Engineer: This site mixes exposed hydrocarbon with charged side chains and open backbone groups, so a binder has to cover a greasy surface without stranding the polar atoms around it. The target is a nucleotidyltransferase domain-containing protein from Actinomycetota.

Target sequence: MRRIKSSGSAKIISLDTKALREELEKMAGQLADQRDEVKAVYLIGSLARGDHTGFSDADILIILRDSDLNPIERIRTYIPYFDLPVGVDLLVYCDDEFNEILAQGNPMVEKMIRERQQLA

Starting minibinder, 71 residues: SLEEIIEFLRNFPEDARLLFEDFLEKVREKREEEGGLSEEELEELIEQFLRQFRNFVRSVMRPFREMMAAQ

Co-folded model of the target and the binder:
């Protein structure tokens, strides 16, 4: 794995989930510390479920208290906080948006709730 | 719908430009530090930007991937 570079060691050869999780927690903590609008940051998807293969992307869910940014501006604003050797796929919702979609019974959001692991 | 996704993506070029401008500012700031900007440091900044841009594009394109998976 050319993944979490703690510099050229044997653990670069394979996915190290513990080291990846620790790095993600650090990055999510920096984001939450620097951006007051951030309510929570979660890991979701295959890495959160533990059913990932090889070089799975890190799927990150960010919940904002509120925002006047459009969805693309949100992604541009927050993507710099996550620099990993694996790909990053970022989802950003305001809390009220997320809760409304959940109340409508959206199966994608229901799955996110079941699998999410809080990073910050 | 496809039309909603297209309208969503109308802002992509401006935000892509802003991400690139942030990269250029990082290069300028690094050059102004003591010791200047080495070739190795520039390559690292370029690789970092390439990873960031890839992640940005992938995240923005998620609705297309979800629409295709639903079909």

Analyst: Every structure and binding outcome here comes from a computed prediction, with nothing measured. Two binder helices form the interface. Helix 1 meets the target's helical stretch from P71 to R76. Helix 2 covers much of that stretch too and reaches the target strand carrying V88 to L91.

Engineer: The first trial is P13L. True or false: relative to the starting design, it would favor binding.

Analyst: True, in the prediction, and it becomes the baseline. Neither proline nor leucine at this helix 1 position keeps a contact with the target. Elsewhere, binder L19 gains contact with target R76, and binder P63 with target P71 and I75. Binder F8 leaves target P71, and binder R62 loses its salt bridge to target D59 and its packing against D89. Leucine restores a backbone hydrogen bond donor, so a more regular helix may seat the binder better.

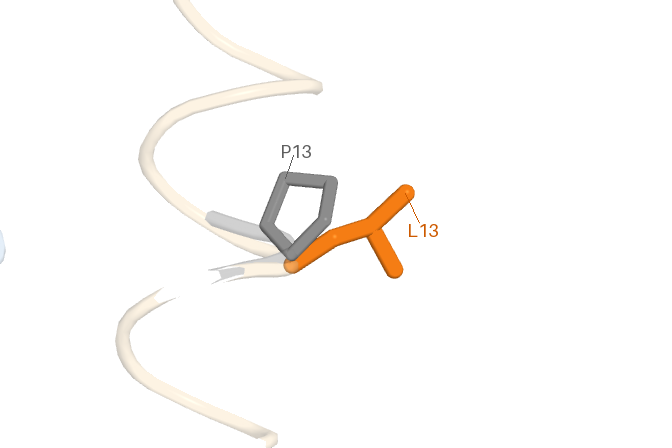
P13L is shown with the old side chain gray and the new one orange; target residues, blue in close-ups, are too distant to appear. Each close-up shows one of several predicted models, with close polar atoms joined by dashes; the text counts only contacts that most of the models share.

Engineer: True or false: F12R makes the design a weaker binder.

Analyst: True, it is predicted to be far weaker, and F12 stays. On helix 1, F12 only grazes target I72. Arginine rests against that residue, but binder F8 loses I72 and binder D15 loses target E73. New salt bridges from helix 2 evidently do not compensate. A charge may be unwelcome beside this hydrophobic spot, or the ring may support the binder's own fold.

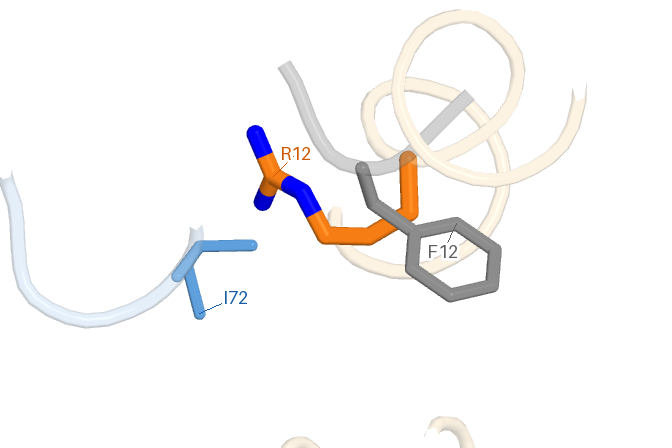
F12R is shown beside target I72.

Engineer: Up, down, or flat: binding after F8Y?

Analyst: Down, as modelled, so the mutation is dropped. Either ring on helix 1 lies against target I72, though with tyrosine, binder P63 loses target P71 and I75. The added hydroxyl may be awkward in nonpolar surroundings, but the contacts do not settle the cause.

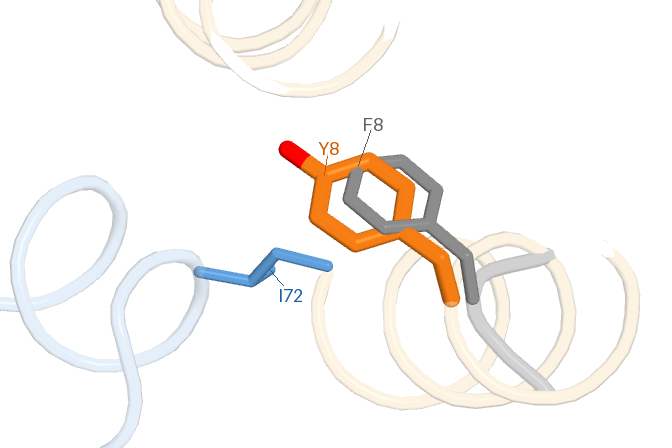
F8Y is shown beside target I72.

Engineer: True or false: relative to the baseline, D15N would favor binding.

Analyst: True, predicted binding improves, and the baseline now carries P13L/D15N. On helix 1, aspartate forms a salt bridge with target R76 but also sits near the negative charge of target E73. Asparagine still touches target I72, E73 and R76, and hydrogen bonds to R76. Binder N11 also gains a hydrogen bond to target N70 and contact with I72. Relieving the repulsion while keeping the shape seems worth more than the salt bridge.

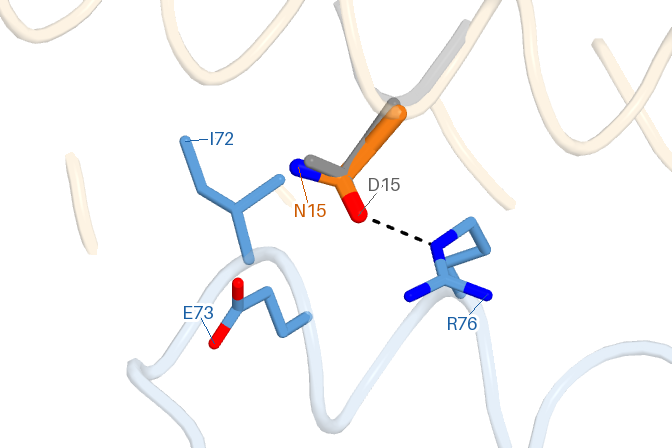
D15N is shown with target I72, E73 and R76.

Engineer: True or false: P63A weakens binding.

Analyst: False; computed binding barely shifts, and the baseline keeps P63. This helix 2 proline lies against target P71 and I75, whereas alanine only brushes I75. Binder R62 gains a salt bridge to target D59 and packing against D89. Either those gains offset the loss, or the proline's contacts contribute little.

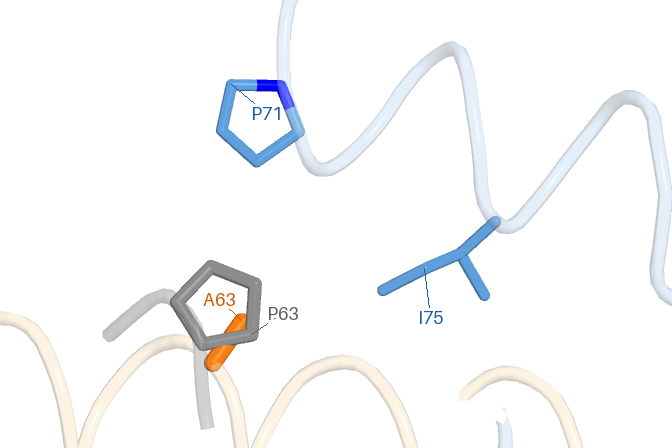
P63A is shown with target P71 and I75.

Engineer: Does binding go up, go down, or stay flat after N55L?

Analyst: Down, by prediction, so N55 remains. From helix 2, asparagine touches target I79 and V88 and hydrogen bonds to the V88 backbone. Leucine keeps both neighbors and adds target D89, but cannot make that bond. Nearby salt bridges also rearrange, with binder R58 switching from target D57 to D89. The likely cost is covering a backbone polar group without giving it a partner.

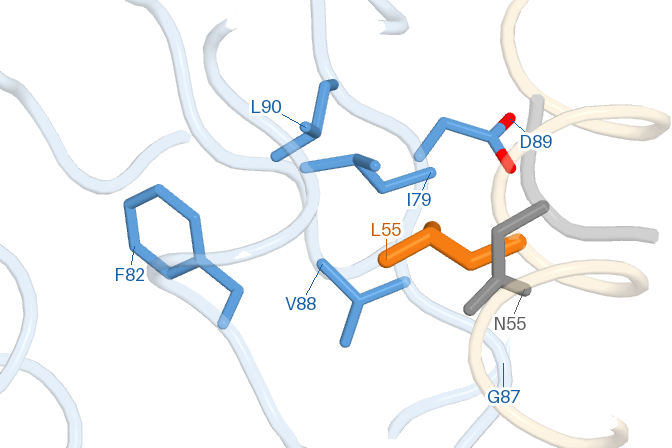
N55L is shown with target I79, F82, G87, V88, D89 and L90.

Engineer: True or false: F56Y would favor binding over the baseline.

Analyst: False; binding is expected to be about the same, and F56 is retained. Both rings reach from helix 2 to target I72, I75 and R76. Target D89 gains contact with binder R58 and loses its salt bridge to binder R62. The shared ring appears to do the work, with the hydroxyl merely tolerated.

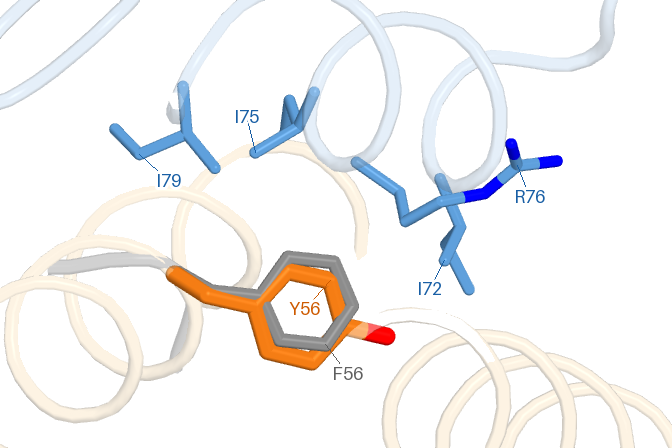
F56Y is shown with target I72, I75, R76 and I79.

Engineer: True or false: E43R makes it a weaker binder.

Analyst: False; predicted binding hardly moves, and the baseline stands. Neither side chain at this helix 2 position has a lasting contact with the target, which probably explains why reversing the charge matters so little. The salt bridge from binder R62 to target D89 disappears again without evident cost.

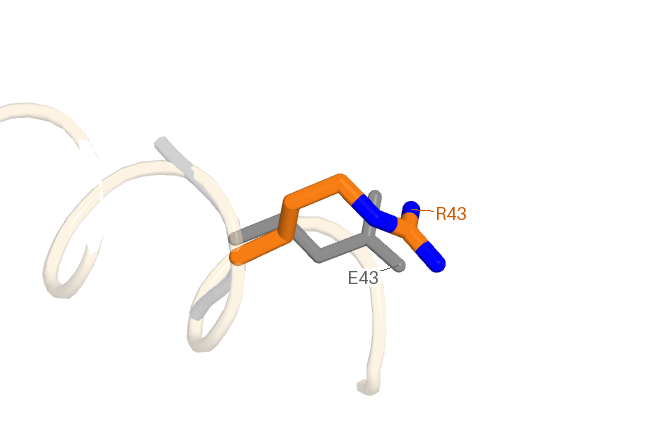
E43R is shown with no target residue near enough to draw.

Engineer: Up, down, or flat after R58S?

Analyst: Flat in the prediction, so serine is not carried forward. Arginine on helix 2 lies against target D57 and forms a salt bridge with it. Serine instead hydrogen bonds to target D89, which loses its bridge to binder R62. These charge pairs may be worth little because water competes for them, or the new bond may compensate.

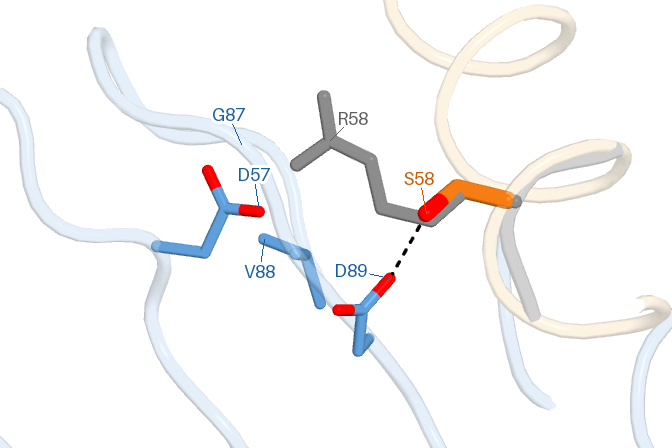
R58S is shown with target D57, G87, V88 and D89.

Engineer: True or false: relative to the baseline, N15Y would favor binding.

Analyst: False; it is predicted to disfavor binding strongly, and N15 stays. Tyrosine still touches target I72, E73 and R76, but its hydrogen bond goes to E73 in place of R76. Binder N11 loses both target N70 and I72, while binder D22 gains a salt bridge to target R76. Taken with the aspartate result, this suggests that the position needs a compact side chain as well as a neutral one.

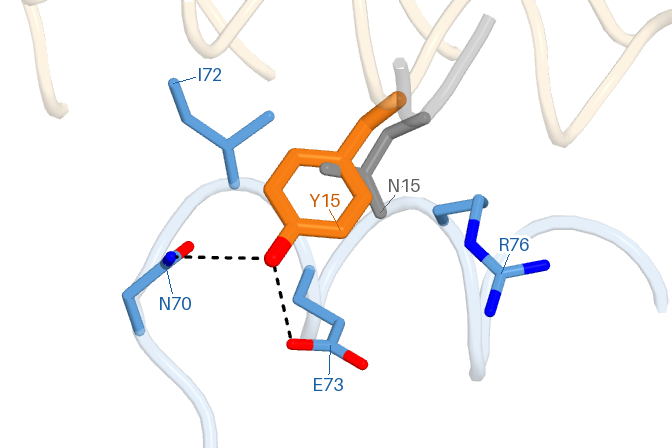
N15Y is shown with target N70, I72, E73 and R76.

Engineer: True or false: L19P weakens binding.

Analyst: True, modelled binding becomes far weaker, and the mutation is discarded. Leucine rests against target R76, which proline scarcely reaches. Binder P63 also loses its contacts, and binder E66 loses a hydrogen bond to target Y93. Proline probably distorts helix 1, which would account for changes so far away.

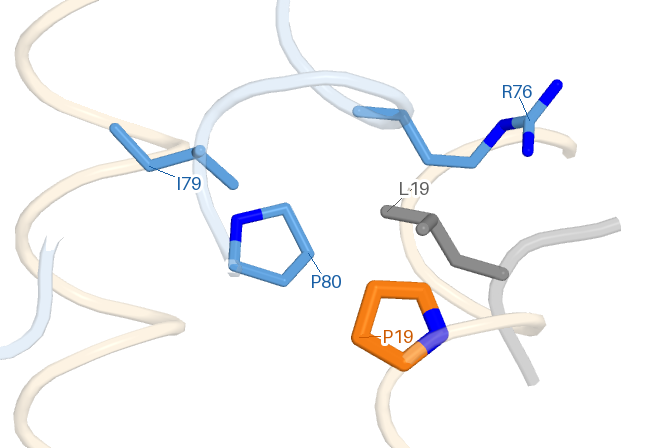
L19P is shown with target R76, I79 and P80.

Engineer: Up, down, or flat: binding after F12D?

Analyst: Down, as computed, leaving the baseline unchanged. Aspartate, like phenylalanine, only skims target I72, so direct contact does not explain it. Binder P63 and E66 lose their target partners, while binder R62 and R65 gain salt bridges. Since both charges fare worse at position 12, the hydrophobic ring plausibly helps hold the binder's helices in place.

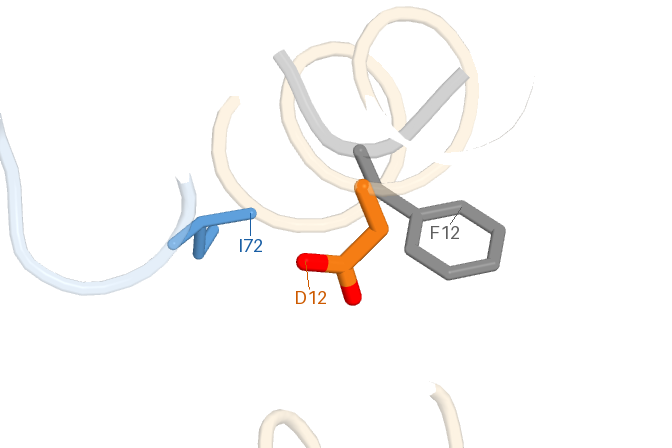
F12D is shown beside target I72.

Engineer: True or false: F56I would favor binding over the baseline.

Analyst: False; it is expected to disfavor binding, so F56 remains. Of the ring's three target partners, isoleucine keeps R76 and loses I72 and I75. Binder L19 also leaves target R76, and binder V60 leaves target I75, although binder R54 gains hydrogen bonds to the target backbone at L84 and V86. The shorter, branched side chain seems unable to span the hydrophobic patch.

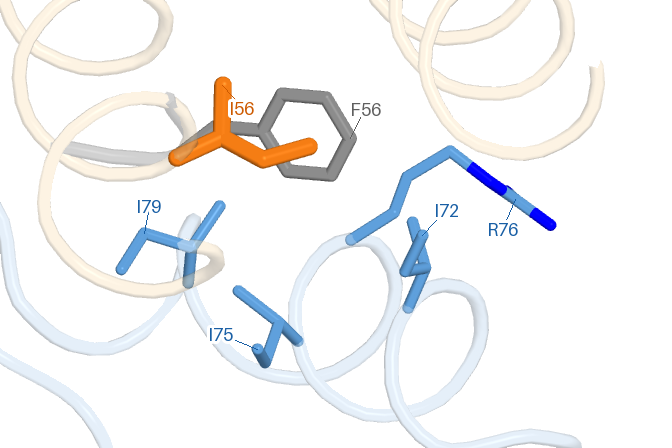
F56I is shown with target I72, I75, R76 and I79.

Engineer: True or false: L19E makes the design a weaker binder.

Analyst: True, it is predicted to be weaker, and L19 stays. Glutamate lies against target R76 as leucine does, yet forms no salt bridge with it. Binder P63 and E66 again lose their contacts. Together with the proline result, this suggests a preference for a nonpolar helix former, even beside a positive charge.

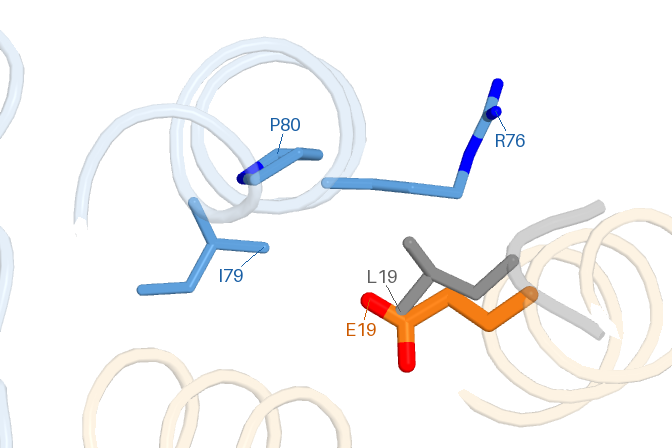
L19E is shown with target R76, I79 and P80.

Engineer: Is binding up, down, or flat with F56W?

Analyst: Down in the prediction, so the baseline holds. Tryptophan keeps target I72, I75 and R76, adds I79, and hydrogen bonds to the I72 backbone. Those added contacts do not explain the decline. Perhaps the larger ring fits only with strain in a space suited to phenylalanine or tyrosine.

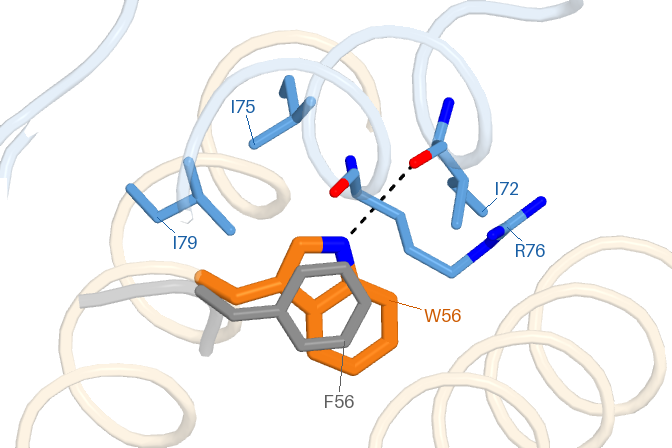
F56W is shown with target I72, I75, R76 and I79.

Engineer: True or false: relative to the baseline, Q52L would favor binding.

Analyst: False; predicted binding is essentially unaffected, and Q52 is kept. Glutamine on helix 2 touches target P80, and leucine touches both P80 and I79. The extra hydrophobic contact may be too peripheral to matter.

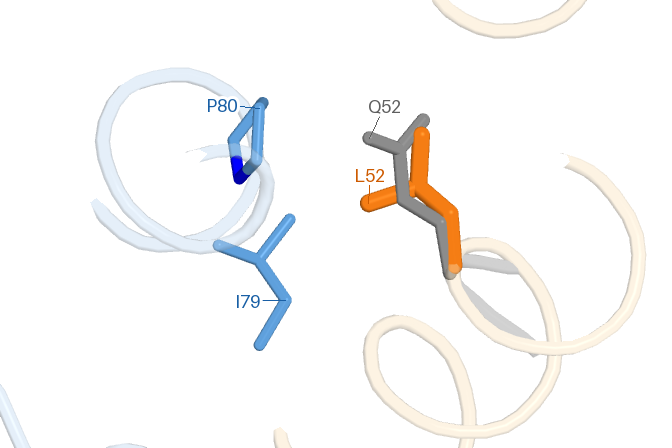
Q52L is shown with target I79 and P80.

Engineer: Which design comes out best overall?

Analyst: The one carrying P13L/D15N. It is predicted to bind far better than the start, and its interface is modelled with confidence.

Final sequence: SLEEIIEFLRNFLENARLLFEDFLEKVREKREEEGGLSEEELEELIEQFLRQFRNFVRSVMRPFREMMAAQ

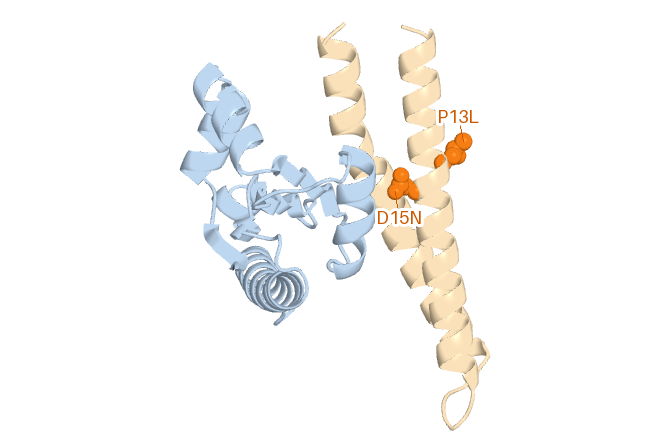
The final complex is shown with the target pale blue, the binder pale orange and the side chains changed by P13L/D15N as orange spheres.

Engineer: What does this target want from a binder?

Analyst: The predictions favor hydrophobic cover over target I72 and I75, supplied by binder F8, F56 and V60. Binder position 56 does best with a single aromatic ring, phenylalanine or tyrosine, while position 8 prefers phenylalanine to tyrosine. Around that patch they favor compact, neutral hydrogen bonders: binder N15 beside target E73 and R76, and binder N55 at the backbone of target V88. Binder S59 similarly bonds to the backbone of target L90, though neither S59 nor V60 is tested by mutation.

On binder helix 1, the predictions favor leucine at 13 and 19 and phenylalanine at 12, although only L19 makes substantial target contact. Binder positions 43, 52, 58 and 63 each tolerate the one replacement tried. The choices to avoid in the binder are proline at 13 or 19, either charge at 12, an acid at 15 or 19, a bulky ring at 15, isoleucine or tryptophan at 56, and a side chain at 55 that cannot hydrogen bond to the target's backbone.